# A minibinder on the helical surface of glutamyl-tRNA amidotransferase

A methionine lay amid the charged and polar side chains of a helical site on the target, a bacterial glutamyl-tRNA amidotransferase. A 74-residue minibinder met this site with two helices and the loop between them. No binder was made or tested, and all structures and binding effects were computed.

Target sequence: MALLDKIDADLKKAMLERDAVTRETLRMLKSELLTLDNPDEIAVLSRAVKSRRDSVQSYIEGGRQDLADKELAEIEVIERYLPKQLSEDEARAAIADIIEELGLSSKKELGRVMKEVRERYPGQIDGKLASTIAAELLG

Starting binder: SREEDLADARKQIEELLGAARERMRQFLRENDSGNGGDSPEELEREFLPRAKQEFKKFRQQARDVIAEFRRKNP

Computed backbone of the complex, before any changes:
Amino acid sequence: MALLDKIDADLKKAMLERDAVTRETLRMLKSELLTLDNPDEIAVLSRAVKSRRDSVQSYIEGGRQDLADKELAEIEVIERYLPKQLSEDEARAAIADIIEELGLSSKKELGRVMKEVRERYPGQIDGKLASTIAAELLG
Amino acid sequence: SREEDLADARKQIEELLGAARERMRQFLRENDSGNGGDSPEELEREFLPRAKQEFKKFRQQARDVIAEFRRKNP
């Protein structure tokens, strides 16, 4: 698949440049993709980013800024393979457009909005941010 | 409450995934070629089975956490 081919090419580049962080990150990401049967590539990448963001917060709270910085560097590597992320303002505008287009007005319809966000903006809006915005605009 | 139990289960799963990731990093650091080490193809060949083992362990642990949550919240 095209993603694994790009990862392999980037692994070779990271080795030649002695970029240990990129090398480690791509090996872990490749192993995640290879251990799944027919993976949703964007979902794998998005989960890899989210779990590292959770670790950043935990390391900062524990006084381990050095480990938090490593996780942040890995997030930057993984985000190279995701579509461009929407800012909060862009996400709000996009979600408002979806709600207006579908004629939705109730928090009971949050799941419908979130499904549409995933379809139109795969991997481009943080799920927690999107659900917060959607709940805010529906209620 | 159900919401507290769900939050606890999610936190446990996040910690399990982080621990698995740290063990994979430790393997890569210990086997990196900085000390006369292996070719890139040899390290990848050795790392993939280790990563599969860690991911399999994580999935089983996560299933156990989810099963306990469902036992408490039928």

Each step applied one or two swaps to the binder, always beginning from the best design so far and being judged against it.

## The first helix and the loop

The first step was L17Q, in the binder's first helix, where Leu17 only grazed the target's Ser51. The prediction was for greatly enhanced binding, and the swap was carried forward. Gln17 also only grazed Ser51, while the binder's Phe55 gained a contact with the target's Thr35. An amide may have suited these polar surroundings better than leucine, but the contacts did not explain so large a gain.

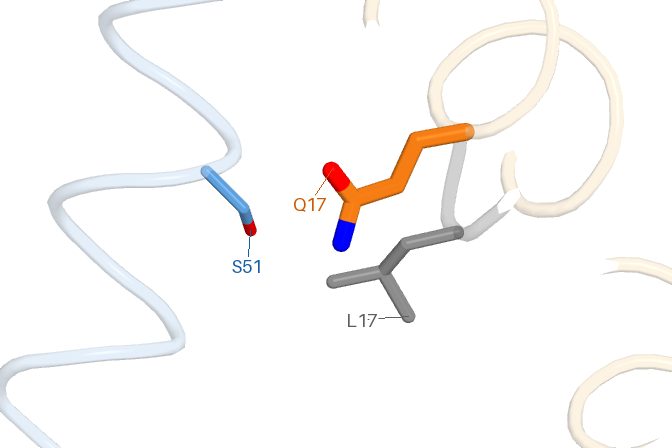
L17Q beside the target's Ser51, with the old side chain in gray, the new one in orange and the target in blue. The close-ups each come from a single predicted structure, whose polar contacts are dashed; only those that persist from model to model count as bonds in the text.

The next step paired R29Q with R50F. The binder's Arg29 formed a salt bridge with the target's Glu24 but lay near its positive Lys70; Arg50, on the binder's second helix, had no lasting target contact. Introducing the pair raised predicted affinity, and both swaps were kept. Gln29 brushed Glu24, and Phe50 found no steady partner. The binder's Phe55 reached the target's Ser31, while its Gly18 lost a backbone hydrogen bond to the target's Tyr59. Less repulsion from Lys70 may have helped, but neither swap could be credited alone.

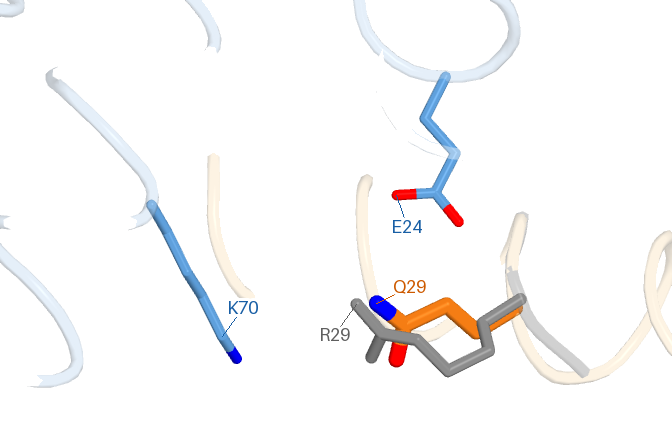
R29Q with the target's Glu24 and Lys70.

R25D reversed the charge of the binder's Arg25, which formed salt bridges with the target's Glu71 and Glu74, rested against its Lys70 and lay near its like-charged Arg52. Computed binding strength was far lower than for the best design so far, and the swap was dropped. The variant could not be placed reliably on the target. Aspartate probably exchanged attraction to the two glutamates for repulsion.

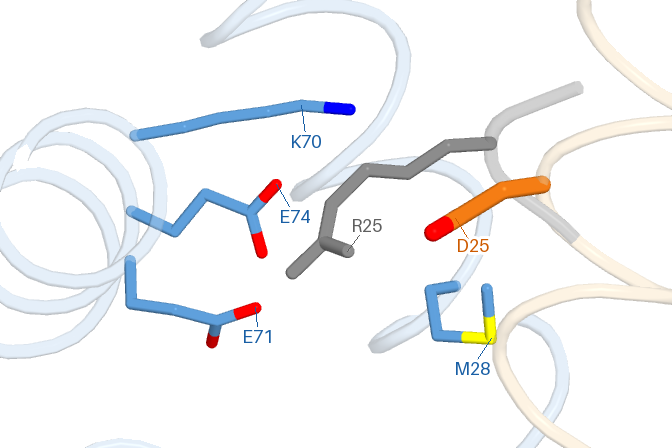
R25D with the target's Met28, Lys70, Glu71 and Glu74.

In the binder's loop, D32A trimmed an aspartate that lay against the target's Arg23 in a salt bridge. Here the swap kept predicted binding steady, and it was not adopted. Ala32 made no consistent contact with the target. The bridge apparently added little, as is common where water competes for both charges.

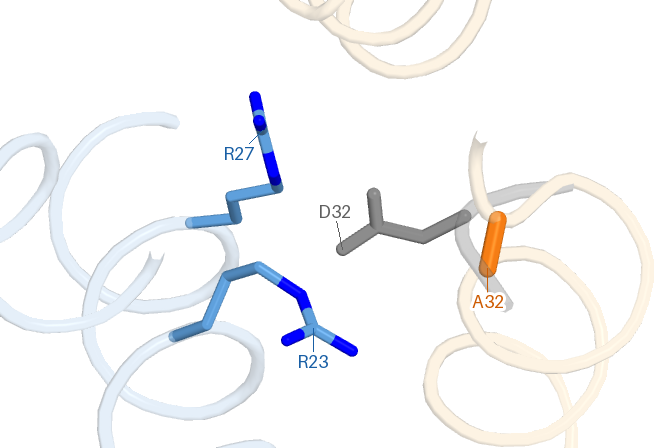
D32A with the target's Arg23 and Arg27.

L28Q replaced a first-helix leucine that leaned on the target's Glu24 and Arg27. The variant's modelled grip neither tightened nor loosened, so leucine stayed. Gln28 kept both contacts and added hydrogen bonds to Arg27 and the backbone of Glu24. Among other shifts, the binder's Glu14 bonded to the backbone of the target's Ser55, while its Phe47 and Phe55 left the target's Ser31 and Thr35, respectively. Gains and losses may have cancelled.

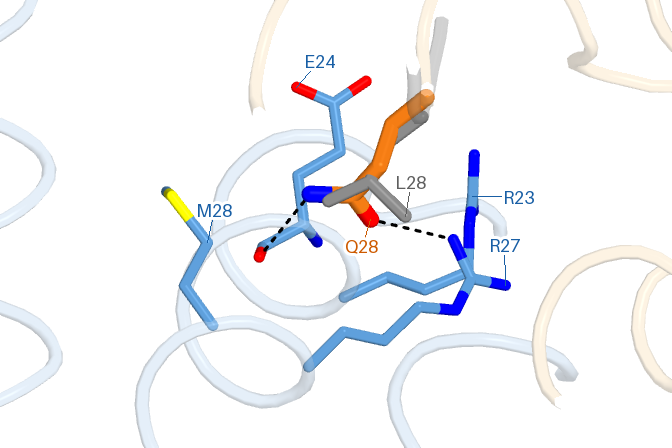
L28Q with the target's Arg23, Glu24, Arg27 and Met28.

## The start of the second helix

P40D changed a proline early in the binder's second helix that made only glancing contact with the target's Arg27. The predicted effect on binding was negligible, and proline was retained. Asp40 formed a salt bridge with Arg27 and touched the target's Met15, while the binder's Gln29 gained a hydrogen bond to the target's Glu24. The new ion pair perhaps only repaid the cost of stripping water from its charges.

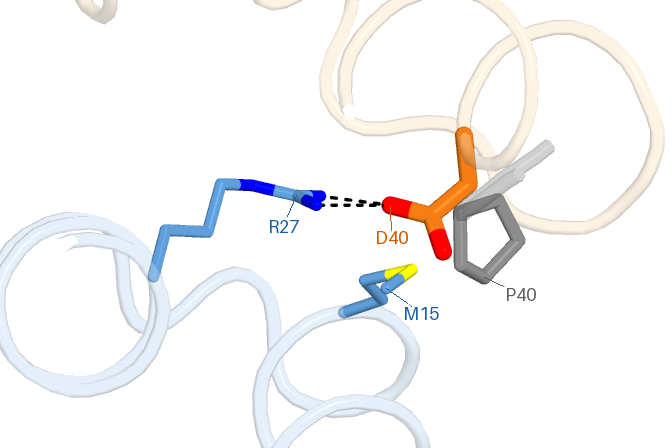
P40D with the target's Met15 and Arg27.

## The middle of the interface

R21E reversed another first-helix charge. On the target, the binder's Arg21 hydrogen-bonded to Ser51 and Ser55, formed a salt bridge with Glu71 and lay against Arg52 despite their like charges. Introducing R21E sharply lowered predicted affinity, and the swap was rejected. Glu21 still bonded to Ser51 and touched the target's Met28, but the other contacts were gone. A shorter, negative side chain was presumably unable to link the serines to Glu71.

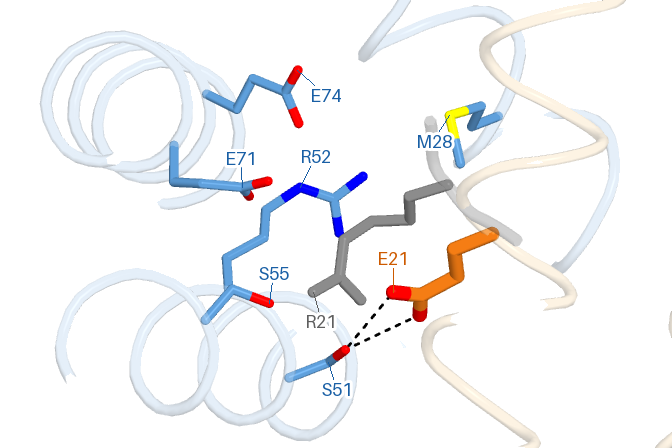
R21E with the target's Met28, Ser51, Arg52, Ser55, Glu71 and Glu74.

R25N and Q29L came together, replacing the binder arginine that bridged the target's Glu71 and Glu74 and the glutamine that brushed its Glu24. Predicted binding strength was much lower than for the best design so far, and neither swap was kept. Asn25 touched only the target's Met28, and Leu29 had no steady partner. The binder's Arg21 gained a bridge to Glu74 but lost both serine bonds, and second-helix contacts shifted. Losing Arg25 was the likely cause, although Q29L could have contributed.

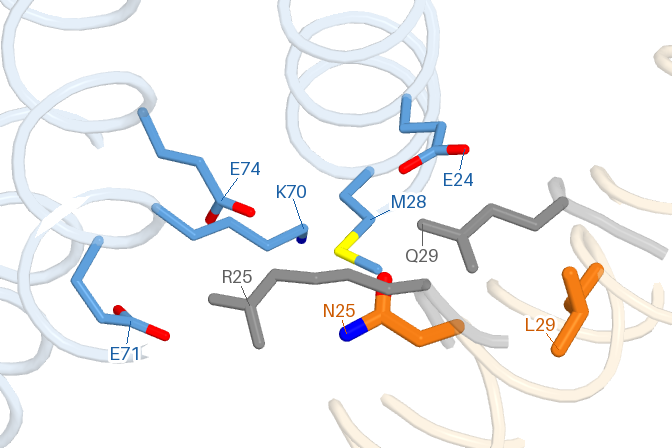
R25N and Q29L with the target's Glu24, Met28, Lys70, Glu71 and Glu74.

L28N put a short amide in place of the binder leucine lying against the target's Glu24 and Arg27. Here the swap lowered predicted binding and was set aside. Asn28 still touched Glu24 and hydrogen-bonded to Arg27, but no longer nestled against that arginine. Glutamine, one carbon longer, had preserved both the packing and the predicted affinity, which suggested that close fit mattered more than a hydrogen bond.

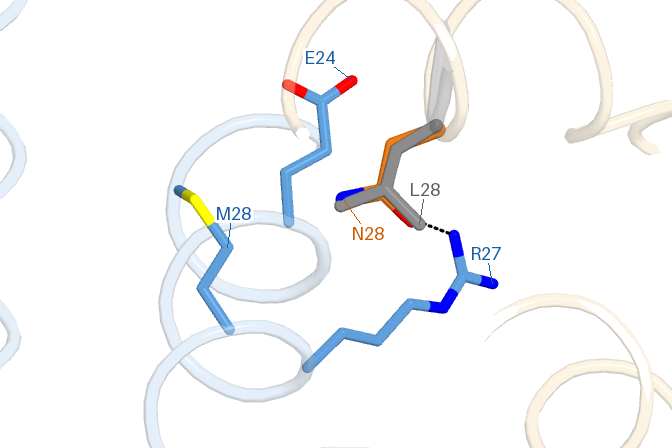
L28N with the target's Glu24, Arg27 and Met28.

M24H altered the binder's Met24, which reached from the first helix to rest on the target's Met28. The modelled grip loosened greatly, and methionine stayed. No dependable arrangement of the complex emerged, so there were no new contacts to read. A rigid, polar ring was probably a poor substitute for a flexible, nonpolar chain that could mould itself to another methionine.

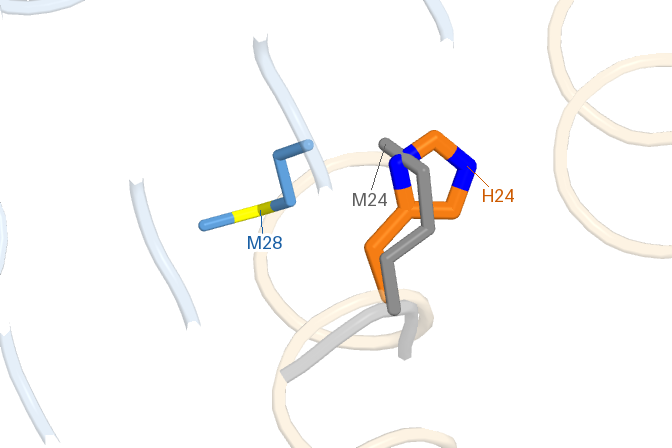
M24H with the target's Met28.

The following step combined R25L with D32E. The binder's Arg25 had paired with the target's Glu71 and Glu74, and its Asp32 with the target's Arg23. The prediction was for reduced binding, and the pair was discarded. Leu25 rested on the target's Glu24, while Glu32 kept the Arg23 bridge but approached that same negative residue. The binder's Arg21 again traded its serine bonds for Glu74. The missing Arg25 bridges were again the likely cause, though the contacts did not explain why this loss was milder.

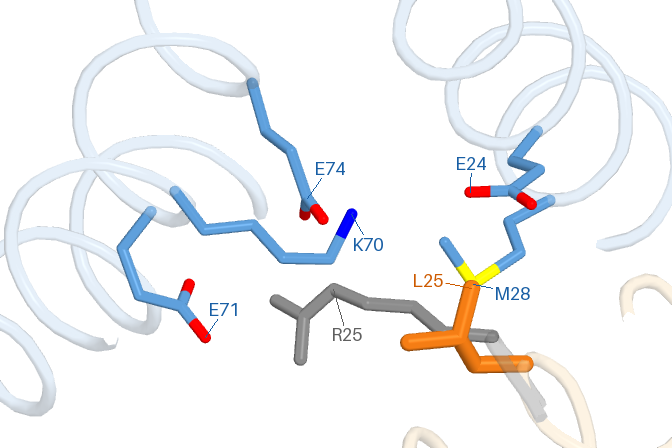
R25L with the target's Glu24, Met28, Lys70, Glu71 and Glu74.

## The edges of the interface

E14K changed the binder's Glu14, which lay on the first helix against the target's Asp54, acid beside acid. Introducing lysine left predicted affinity about the same, and the swap was not kept. Lys14 touched Asp54 without forming a salt bridge. Removing the repulsion was apparently not enough by itself.

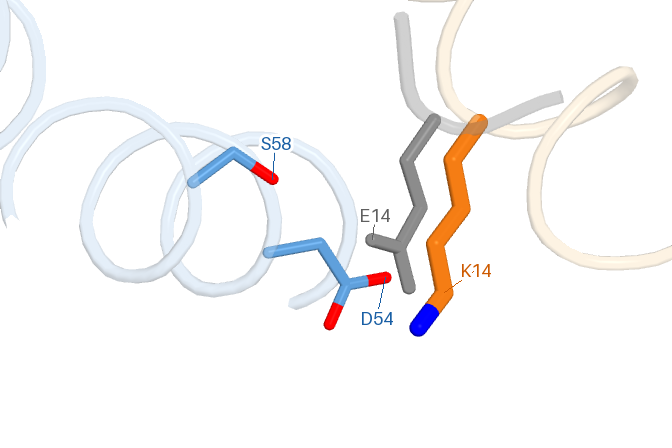
E14K with the target's Asp54 and Ser58.

E14R replaced the same glutamate beside the target's Asp54 with arginine. Computed binding strength was level with the best design so far, which remained unchanged. Arg14 touched Asp54 and hydrogen-bonded to the target's Ser58, and the binder's Gln29 bonded to the target's Glu24. These bonds may have been worth little more than the bonds to water they replaced.

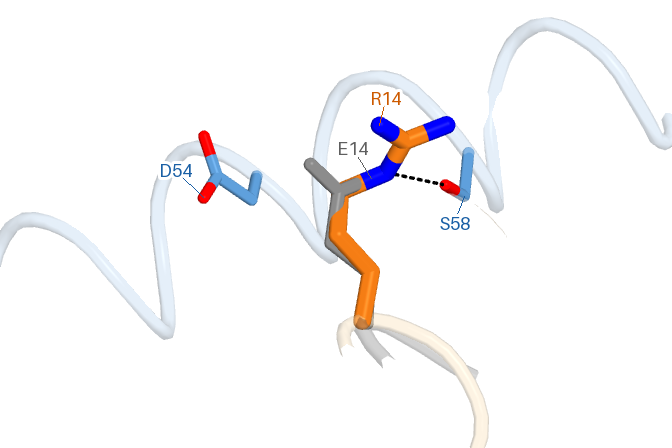
E14R with the target's Asp54 and Ser58.

Q17S and L28Y were made together. The binder's Gln17 had grazed the target's Ser51, and its Leu28 had leaned on the target's Glu24 and Arg27. Here the pair lowered predicted binding, and neither swap went forward. Ser17 hydrogen-bonded to Ser51, and Tyr28 kept leucine's contacts while bonding to Arg27. Alongside some gains elsewhere, the binder's Phe47 and Phe55 lost the target's Ser31 and Thr35. L28Q had shed those same contacts without penalty, so they did not explain the decline, and either swap could have been responsible.

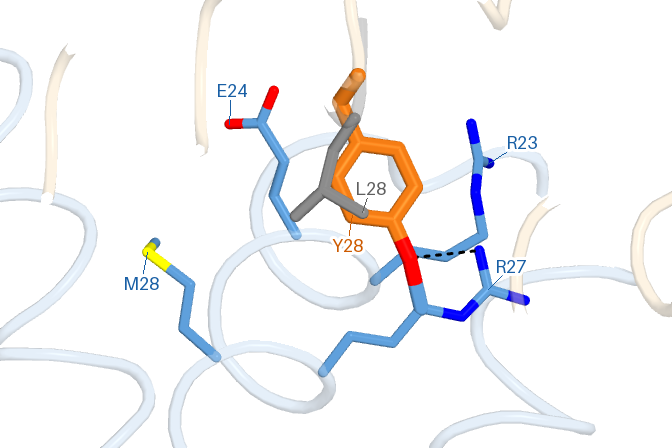
L28Y with the target's Arg23, Glu24, Arg27 and Met28.

E14I put a branched, nonpolar side chain where the binder's Glu14 met the target's Asp54. The modelled grip tightened, and the swap was carried forward. Ile14 lay against Asp54, and the binder's Gln29 bonded to the target's Glu24, a bond that had brought no benefit with P40D or E14R. Since lysine and arginine had also removed the repulsion, isoleucine's advantage plausibly came from compact, uncharged packing.

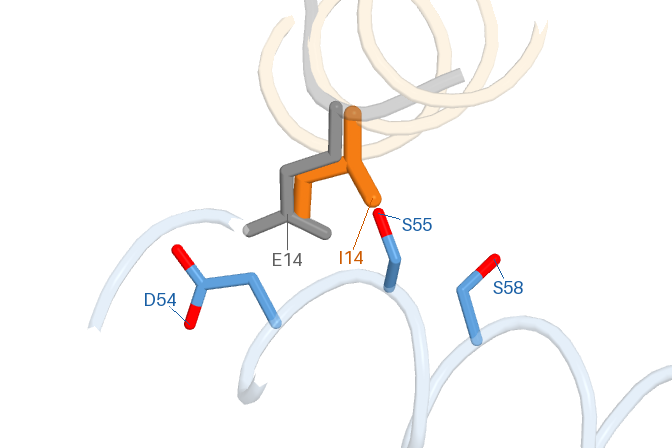
E14I with the target's Asp54, Ser55 and Ser58.

D32E, now alone, lengthened the binder's loop aspartate that paired with the target's Arg23. Binding was predicted to be essentially unchanged, and aspartate stayed. Glu32 bridged to both Arg23 and Arg27 of the target but came near its Glu24, so attraction and repulsion may have balanced. Although the background now included Ile14, this result pointed to R25L as the costly half of the earlier pair.

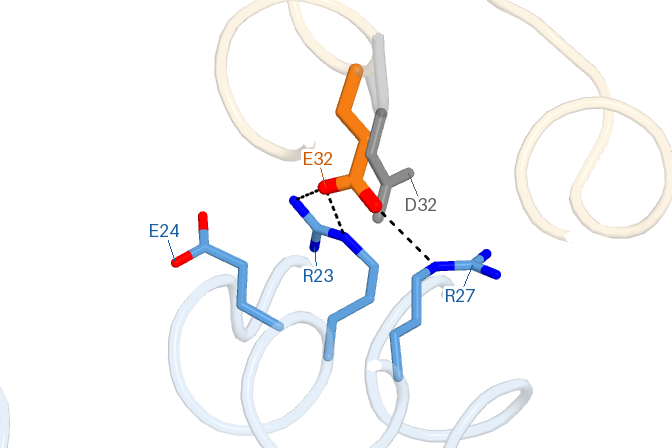
D32E with the target's Arg23, Glu24 and Arg27.

## The whole interface

The best design overall carried E14I, L17Q, R29Q and R50F. It was predicted to bind far better than the starting binder, with a confidently modelled interface.

Final binder: SREEDLADARKQIIELQGAARERMRQFLQENDSGNGGDSPEELEREFLPFAKQEFKKFRQQARDVIAEFRRKNP

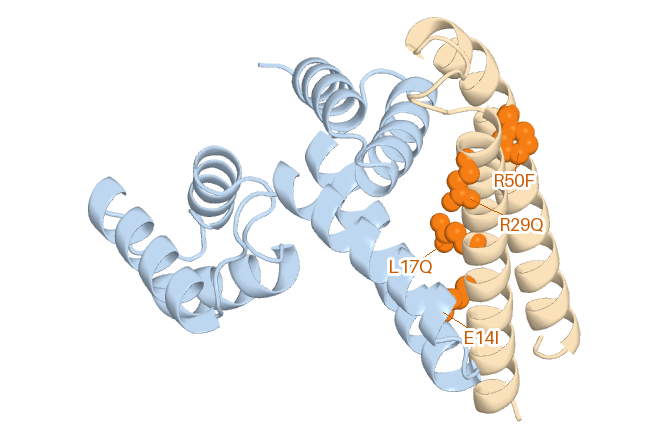
The final complex, with the target in pale blue, the binder in pale orange and the side chains that differ from the start as orange spheres.

The predictions favored a binder built around three first-helix residues. Arg21 linked the target's Ser51, Ser55 and Glu71, Arg25 paired with its Glu71 and Glu74, and Met24 covered its Met28. Every variant that replaced one of them was predicted to bind more weakly. In the second helix, Phe47, Leu48 and Phe55 lay along the target from Arg27 to Thr35, and Glu44 paired with the target's Lys30, although no swap probed these four.

Around that core, the predictions favored isoleucine at binder position 14 and glutamine at 17, which hydrogen-bonded to the target's Ser51 in the final model. Position 28 accepted leucine or glutamine, and Gln29 was supported only in company with Phe50. Extra salt bridges from positions 32 and 40 brought no computed gain. The choices to avoid, by these predictions, were an acid at binder position 21 or 25, histidine at 24, asparagine at 28 and, on the evidence of paired swaps, a neutral replacement for Arg25.